Designing a nanobody against ferredoxin-type protein NapF

The target is ferredoxin-type protein NapF from Terasakiella: MRNEVSRRTMLFGHSGLSGQDDVIRPPWSLKRDAFAKKCTGCGECVTACPENILKIDERKLAKVDFSKGECTFCRDCVASCRDGALVMLDPETPWSLSISIEGKCLAMKGIECRACDDQCEPRAIRFRLTAGAVAVPQLDQHQCTGCGACVSVCPSEAIVIKPELNEEGE

The starting nanobody, numbered sequentially along its chain, is: QVQLQESGGGLVQPGGSLRLSCAASGDISSINSLGWYRQSPGKQRELVATIRKDGPSVHVYSVKGRFTISRENAKNAWYLQMNSLKPEDTGVYYCHANYRYLPQSWGQGTQVTVSS

The predicted pose of the binder on its target:
Amino acid sequence: MRNEVSRRTMLFGHSGLSGQDDVIRPPWSLKRDAFAKKCTGCGECVTACPENILKIDERKLAKVDFSKGECTFCRDCVASCRDGALVMLDPETPWSLSISIEGKCLAMKGIECRACDDQCEPRAIRFRLTAGAVAVPQLDQHQCTGCGACVSVCPSEAIVIKPELNEEGE
Amino acid sequence: QVQLQESGGGLVQPGGSLRLSCAASGDISSINSLGWYRQSPGKQRELVATIRKDGPSVHVYSVKGRFTISRENAKNAWYLQMNSLKPEDTGVYYCHANYRYLPQSWGQGTQVTVSS
């Protein structure tokens, strides 16, 4: 039996929840437990987001959906939040996200594609000719802001963004 | 990146008004949005208002109706009109340029003091 399931249940103070580790909360969200306690699901941040990437999930908590847009870090969501769930503790660090480009990538399958390169303003994605005839993307996590601009333009849905969690900070 | 310079701070009585200015030079086209922040003594720097390059703005609830952020494109300048000032508005006010990359740009700050 894995202790990780029991620890997650105890950390949240809720019974039985699993699979919630992948939900991306809005930029400048409090840590998971504190966010869940403060967010009322009022929807002010959803209305304020000019890119329309915010929604309210089944738990009545705000979440990010990059499928139709990107975060421009404009701070409108933080300014609109009356509950204190979004707090500008560090203006330079909106979130900690893990980004990966997976095997569905057309370029990795030898099909010409540079859609994500065109959208990556931080220049965190670079294309290099390493094997075969088609250049493939390489991601530099240190340059990535987590804006999600690359997600919606990927024709094969190969780009995955998840929260970067640690065992101490849940 | 841009250089930002604030001006217009000063000492004002409760109920008074001030207009802060933020002049930008350098790569202006890289600015996605601009914000005003303030830092009261002993407190963390907090967001006051933002304005996107396309014009829409958002103000935090504590200043809504009293403060107005605006932009003058011809001068590459942004403003914070502060009306009905209160002692709790006292602090250092910073202009902040948001890019879609890091690091961000900050001004040096301008002091606003509302004497009671």

All structures and effects on binding are computed estimates, untested by experiment.

Trial 1. What do N98Y, R100Y and Q104N do to the starting design, the first incumbent? In CDR3, Asn98 hydrogen-bonds to NapF's Arg75 and the backbone of Thr72 and Phe73, Arg100 forms salt bridges with target Glu70 and Glu121, and Gln104 contacts target Glu92.

Result: Predicted binding is much weaker. No reliable bound arrangement emerges, so the cause is unclear.

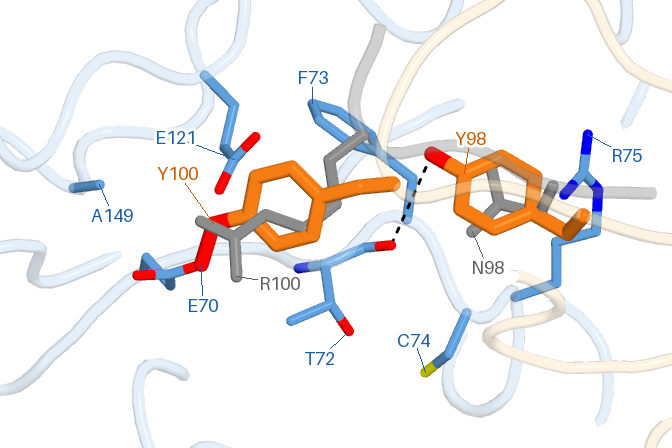
R100Y and N98Y near target Glu70, Arg75 and Glu121, with old side chains gray, new ones orange and target residues blue. Only one of the repeated predictions is pictured each time, with dashes for its possible hydrogen bonds; the discussion ignores those that don't recur across predictions.

Trial 2. What about N32P, L102T and P103G? Asn32 hydrogen-bonds to target Thr72, while the binder's Leu102 and Pro103 only graze target Glu92.

Result: Predicted affinity decreases sharply, and the binder's placement is uncertain. Adding one proline and removing another may disturb the loops.

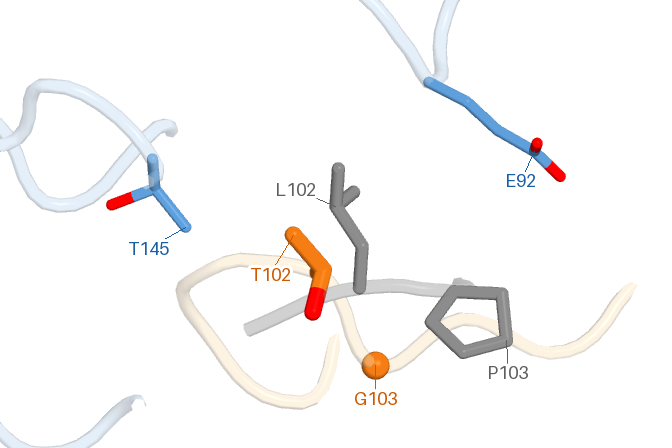
L102T and P103G beside target Glu92 and Thr145.

Trial 3. How do N98F, R100D and L102K fare? Asn98 bonds to the target backbone, Arg100 pairs with its glutamates, and Leu102 makes only slight contact.

Result: The set is predicted to be very damaging. There is no dependable model of the complex, but aspartate would plausibly repel those glutamates.

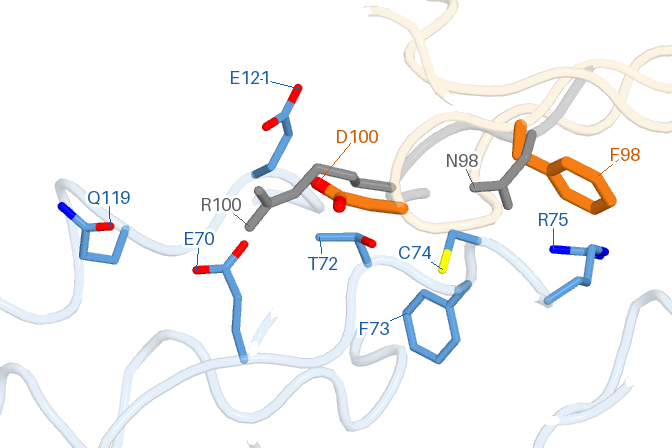
R100D and N98F overlaid on the incumbent's pose, near target Glu70, Phe73 and Glu121.

Trial 4. What follows from R100V and Q104D? Arg100 reaches target Glu70 and Glu121, and Gln104 rests against target Glu92.

Result: Predicted binding is greatly reduced, with no clear docking position. Both replacements make the binder more negative, which probably suits this acidic surface poorly.

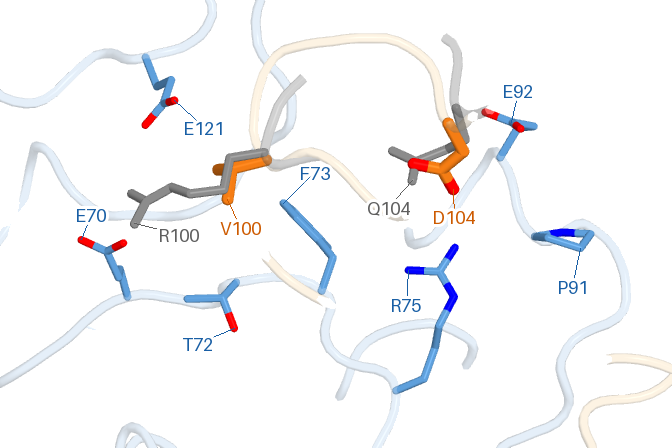
R100V and Q104D overlaid on the incumbent's pose, near target Glu70, Glu92 and Glu121.

Trial 5. What if N98E and R100H replace the asparagine bonded to target Arg75 and the salt-bridging arginine?

Result: Predicted binding is far weaker. The new contacts cannot be trusted, but histidine, shorter and mostly neutral, is unlikely to reproduce arginine's bridges.

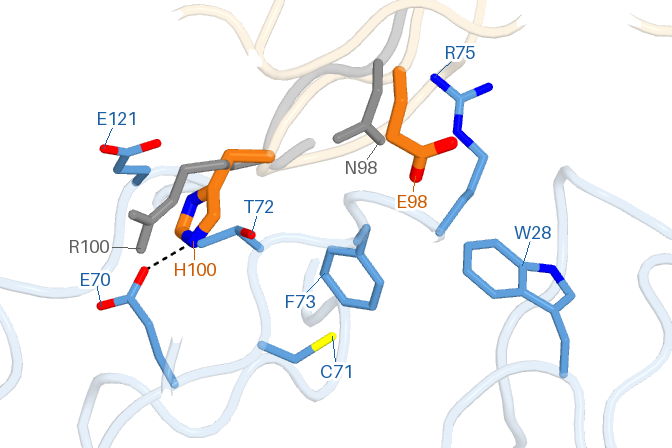
R100H and N98E near target Glu70, Arg75 and Glu121.

Trial 6. What comes of S33Y, Y101R and L102H? Ser33 lies against target Cys74, while the binder's Tyr101 and Leu102 brush target Thr145.

Result: Predicted affinity decreases greatly, and no convincing complex forms in the model. Tyrosine may crowd position 33, though its effect is not isolated.

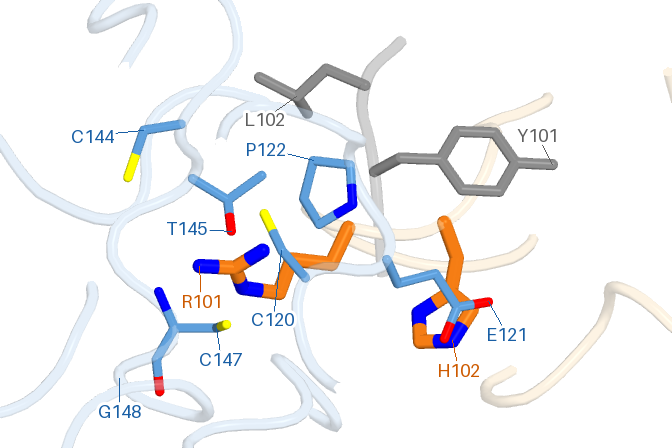
Y101R and L102H overlaid on the incumbent's pose, near target Glu121, Pro122 and Thr145.

Trial 7. What does Q104S do alone? Gln104 leans on target Glu92 and shares a backbone hydrogen bond with it.

Result: Predicted binding is improved, and this design becomes the incumbent. Ser104 keeps the backbone bond and adds a side-chain bond to Glu92, suggesting that a short hydroxyl group suits this carboxylate. The binder's Leu102 also settles against target Phe73 and Pro94, although some contact with target Thr72 and Cys74 is lost.

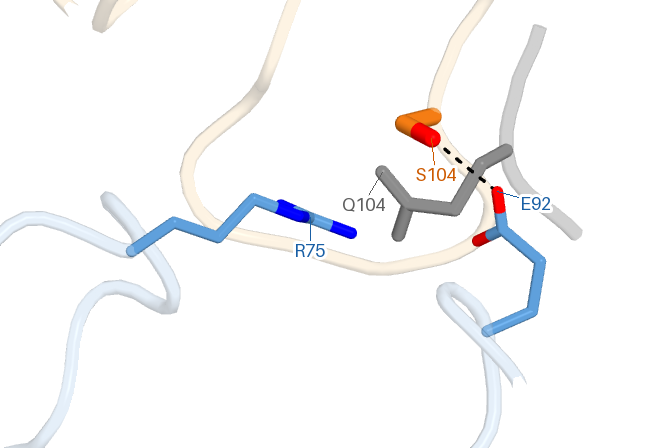
Q104S with target Arg75 and Glu92.

Trial 8. How do N98Q and S104E compare? Asn98 bonds to NapF's Thr72, Phe73 and Arg75, and Ser104 to its Glu92.

Result: Predicted binding is reduced. Glu104 gains a salt bridge with target Arg75 but gives up Glu92, and of the hydrogen bonds at binder position 98, only that to Thr72 remains. The losses apparently outweigh the new bridge.

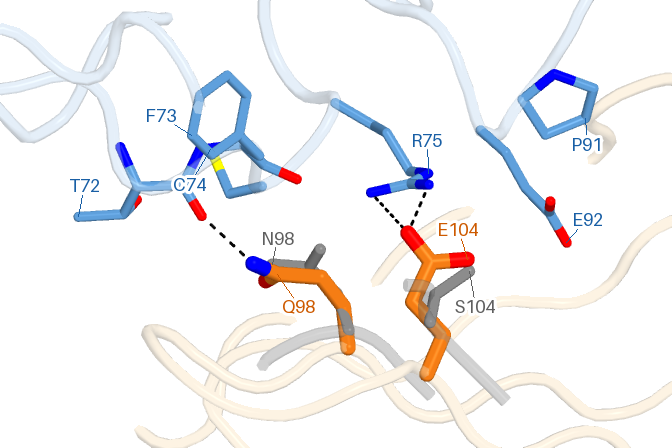
N98Q and S104E near target Thr72, Arg75 and Glu92.

Trial 9. What happens with R52L, N98Y and S104R? In CDR2, Arg52 touches NapF's Pro50 and forms a salt bridge with its Asp76. Asn98 and Ser104 bond to target Arg75 and Glu92, respectively.

Result: The combination is predicted to be very harmful. Its binding geometry is unresolved, perhaps because several polar anchors change together.

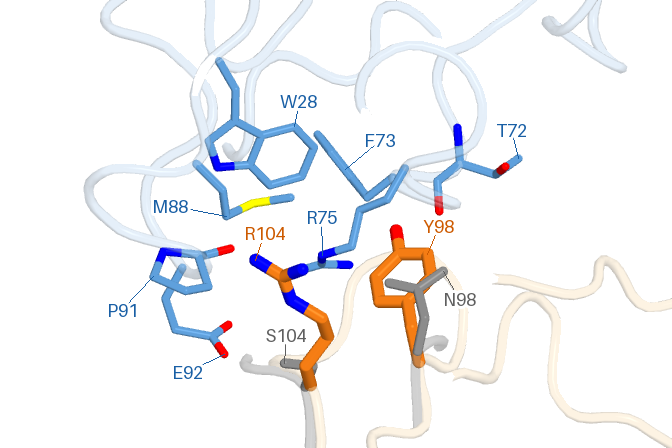
N98Y and S104R overlaid on the incumbent's pose, near target Phe73, Arg75 and Glu92.

Trial 10. What does R52F do by itself, at the arginine paired with target Asp76?

Result: Predicted binding is much weaker, and the nanobody finds no reliable position. Neither phenylalanine nor the earlier leucine can pair with aspartate, so the positive charge probably matters.

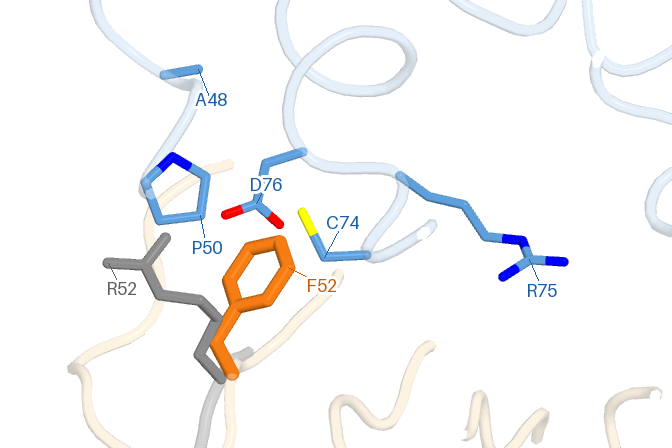
R52F overlaid on the incumbent's pose, near target Pro50 and Asp76.

Trial 11. And R100V alone, where arginine bridges to target Glu70 and Glu121?

Result: Predicted affinity decreases steeply. Val100 rests on target Thr72 and both bridges vanish, as does the backbone bond between binder Ser104 and target Glu92. Every variant at position 100 fits a need for arginine's reach and charge.

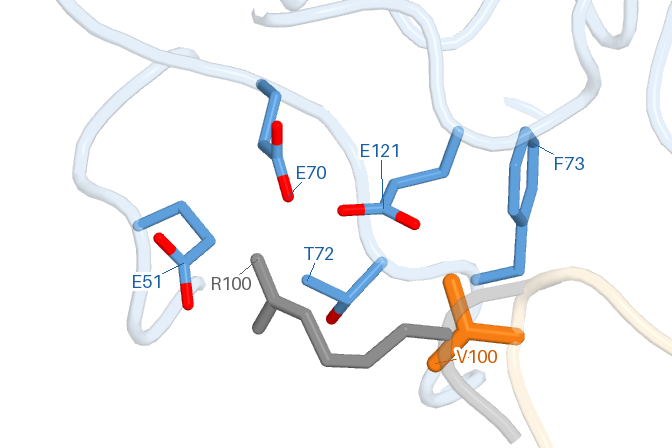
R100V with target Glu70, Thr72 and Glu121.

Trial 12. What do N98M and Y101R bring? Asn98 bonds to NapF's Arg75 and nearby backbone, while Tyr101 scarcely reaches target Glu121.

Result: Predicted binding is stronger, and both replacements carry forward. Met98 trades hydrogen bonds for packing against target Trp28 and Arg75. Arg101 bonds to the backbone of NapF's Glu121 and touches its Pro122, despite the like charge of target Arg123 nearby. Flexible, nonpolar methionine may fit better than the rings and polar groups tried earlier, but either replacement could account for the gain.

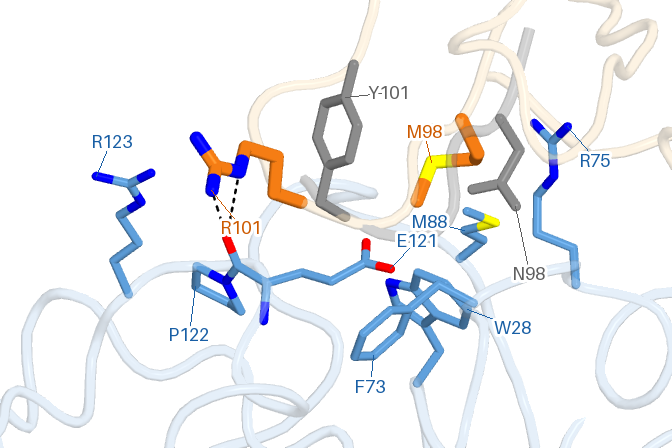
N98M and Y101R near target Trp28, Arg75, Glu121 and Arg123.

Trial 13. How about L34G, V58I and L102M? Leu34 skims target Arg75, Val58 covers target Asp76, Ala79 and Ser80, and Leu102 meets target Glu92 and Thr145.

Result: Predicted binding is greatly reduced. Ile58 keeps the same partners, Gly34 makes a backbone bond to target Arg75, and Met102 reaches target Phe73 and Pro94. Although binder Ser104 loses its backbone bond, the contacts do not explain so large a drop.

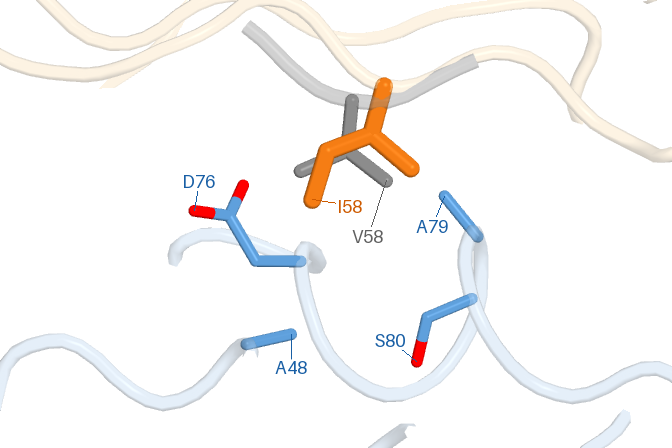
V58I beside target Asp76, Ala79 and Ser80.

Trial 14. What is the effect of G35K, R52L and S104A? Gly35 lightly touches target Arg75, Arg52 pairs with target Asp76, and Ser104 bonds to target Glu92.

Result: These replacements are predicted to be highly damaging, leaving no trustworthy complex. Losing the salt bridge and hydroxyl, and placing lysine near Arg75, could all contribute.

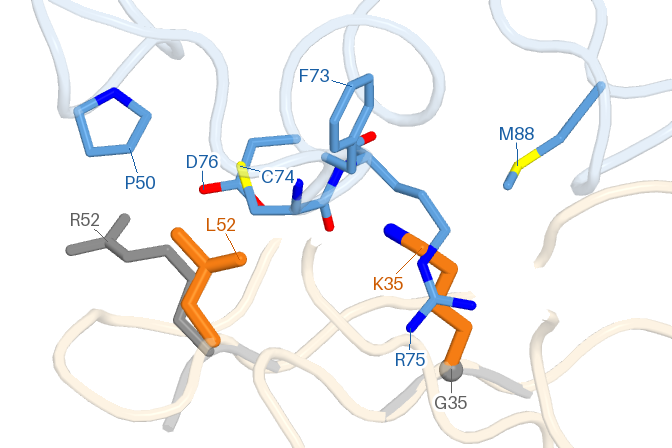
R52L and G35K overlaid on the incumbent's pose, near target Arg75 and Asp76.

Trial 15. What do P56G, Y99L and P103R change? Pro56 has no lasting target contact, Tyr99 grazes target Thr72, and Pro103 grazes target Glu92.

Result: Predicted affinity increases, giving a new incumbent. The new residues hardly touch NapF, but binder Thr50 gains a hydrogen bond to target Asp76, and binder Arg101 uses its backbone to bond to target Glu121. Some contacts with target Thr72 and Cys74 fade. The benefit may be indirect, through loop shape or charge.

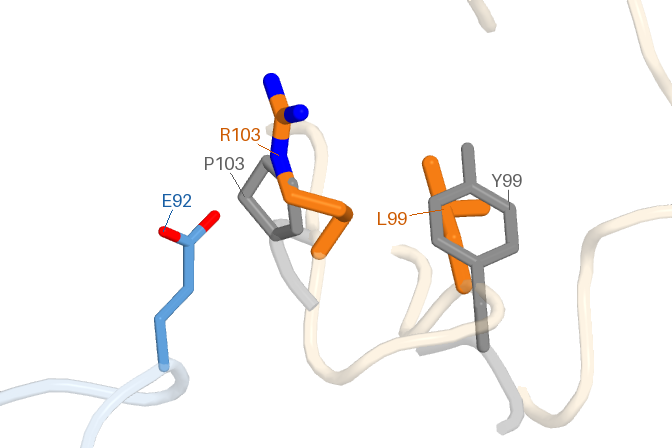
P103R and Y99L with target Glu92.

Trial 16. How do R101Y and L102Y perform? Arg101 contacts target Glu121 and Pro122, and Leu102 sits against target Phe73, Pro94 and Thr145.

Result: Predicted binding is weaker. The tyrosines retain those partners, but binder Tyr37 loses its hydrogen bond to target Arg75, possibly because the rings shift the fit.

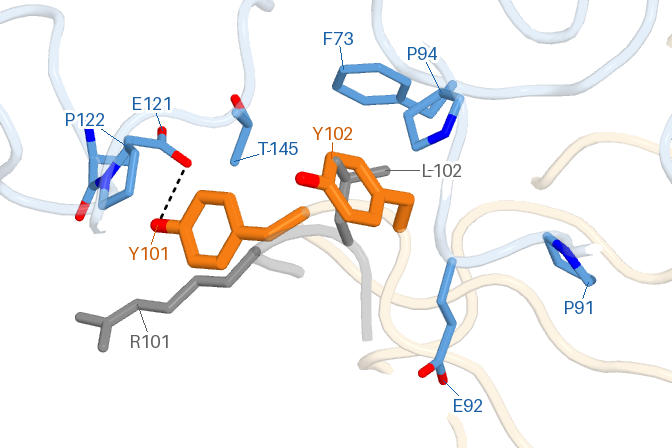
L102Y and R101Y near target Phe73, Pro94, Glu121 and Pro122.

The best design overall comes from trial 15 and carries P56G, N98M, Y99L, Y101R, P103R and Q104S. Its predicted binding is much stronger than the starting design's, with a confidently modeled interface.

Its sequence is: QVQLQESGGGLVQPGGSLRLSCAASGDISSINSLGWYRQSPGKQRELVATIRKDGGSVHVYSVKGRFTISRENAKNAWYLQMNSLKPEDTGVYYCHAMLRRLRSSWGQGTQVTVSS

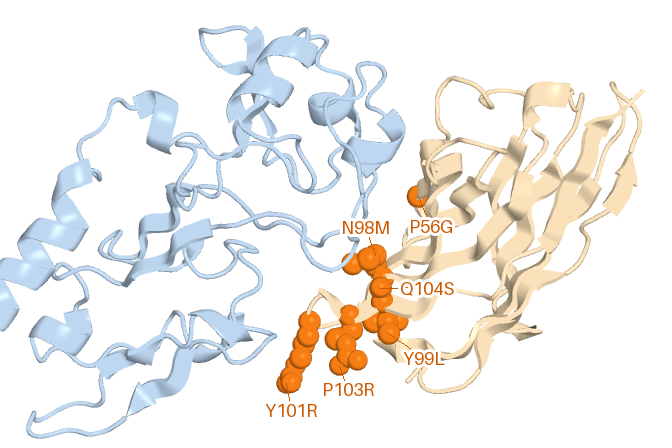
The final complex, with target pale blue, binder pale orange and side chains that differ from the start as orange spheres.

Against NapF, the predictions most clearly favor arginine at binder position 52 facing target Asp76, serine at 104 facing target Glu92, and arginine at 100, although in the final model it lies against target Glu121 without a salt bridge. The binder's Ser33, Tyr37, Thr50, His96 and Met98 surround target Arg75, while its nonpolar Leu47, Val58 and Val60 cover the target helix around Ala79. Binder Met98 and Arg101 are favored as a pair, and Gly56, Leu99 and Arg103 as a group. The predictions argue against hydrophobic replacements at 52 or 100 and, less certainly because they were never tried alone, against aromatic rings at 98 and acidic side chains at 100 or 104.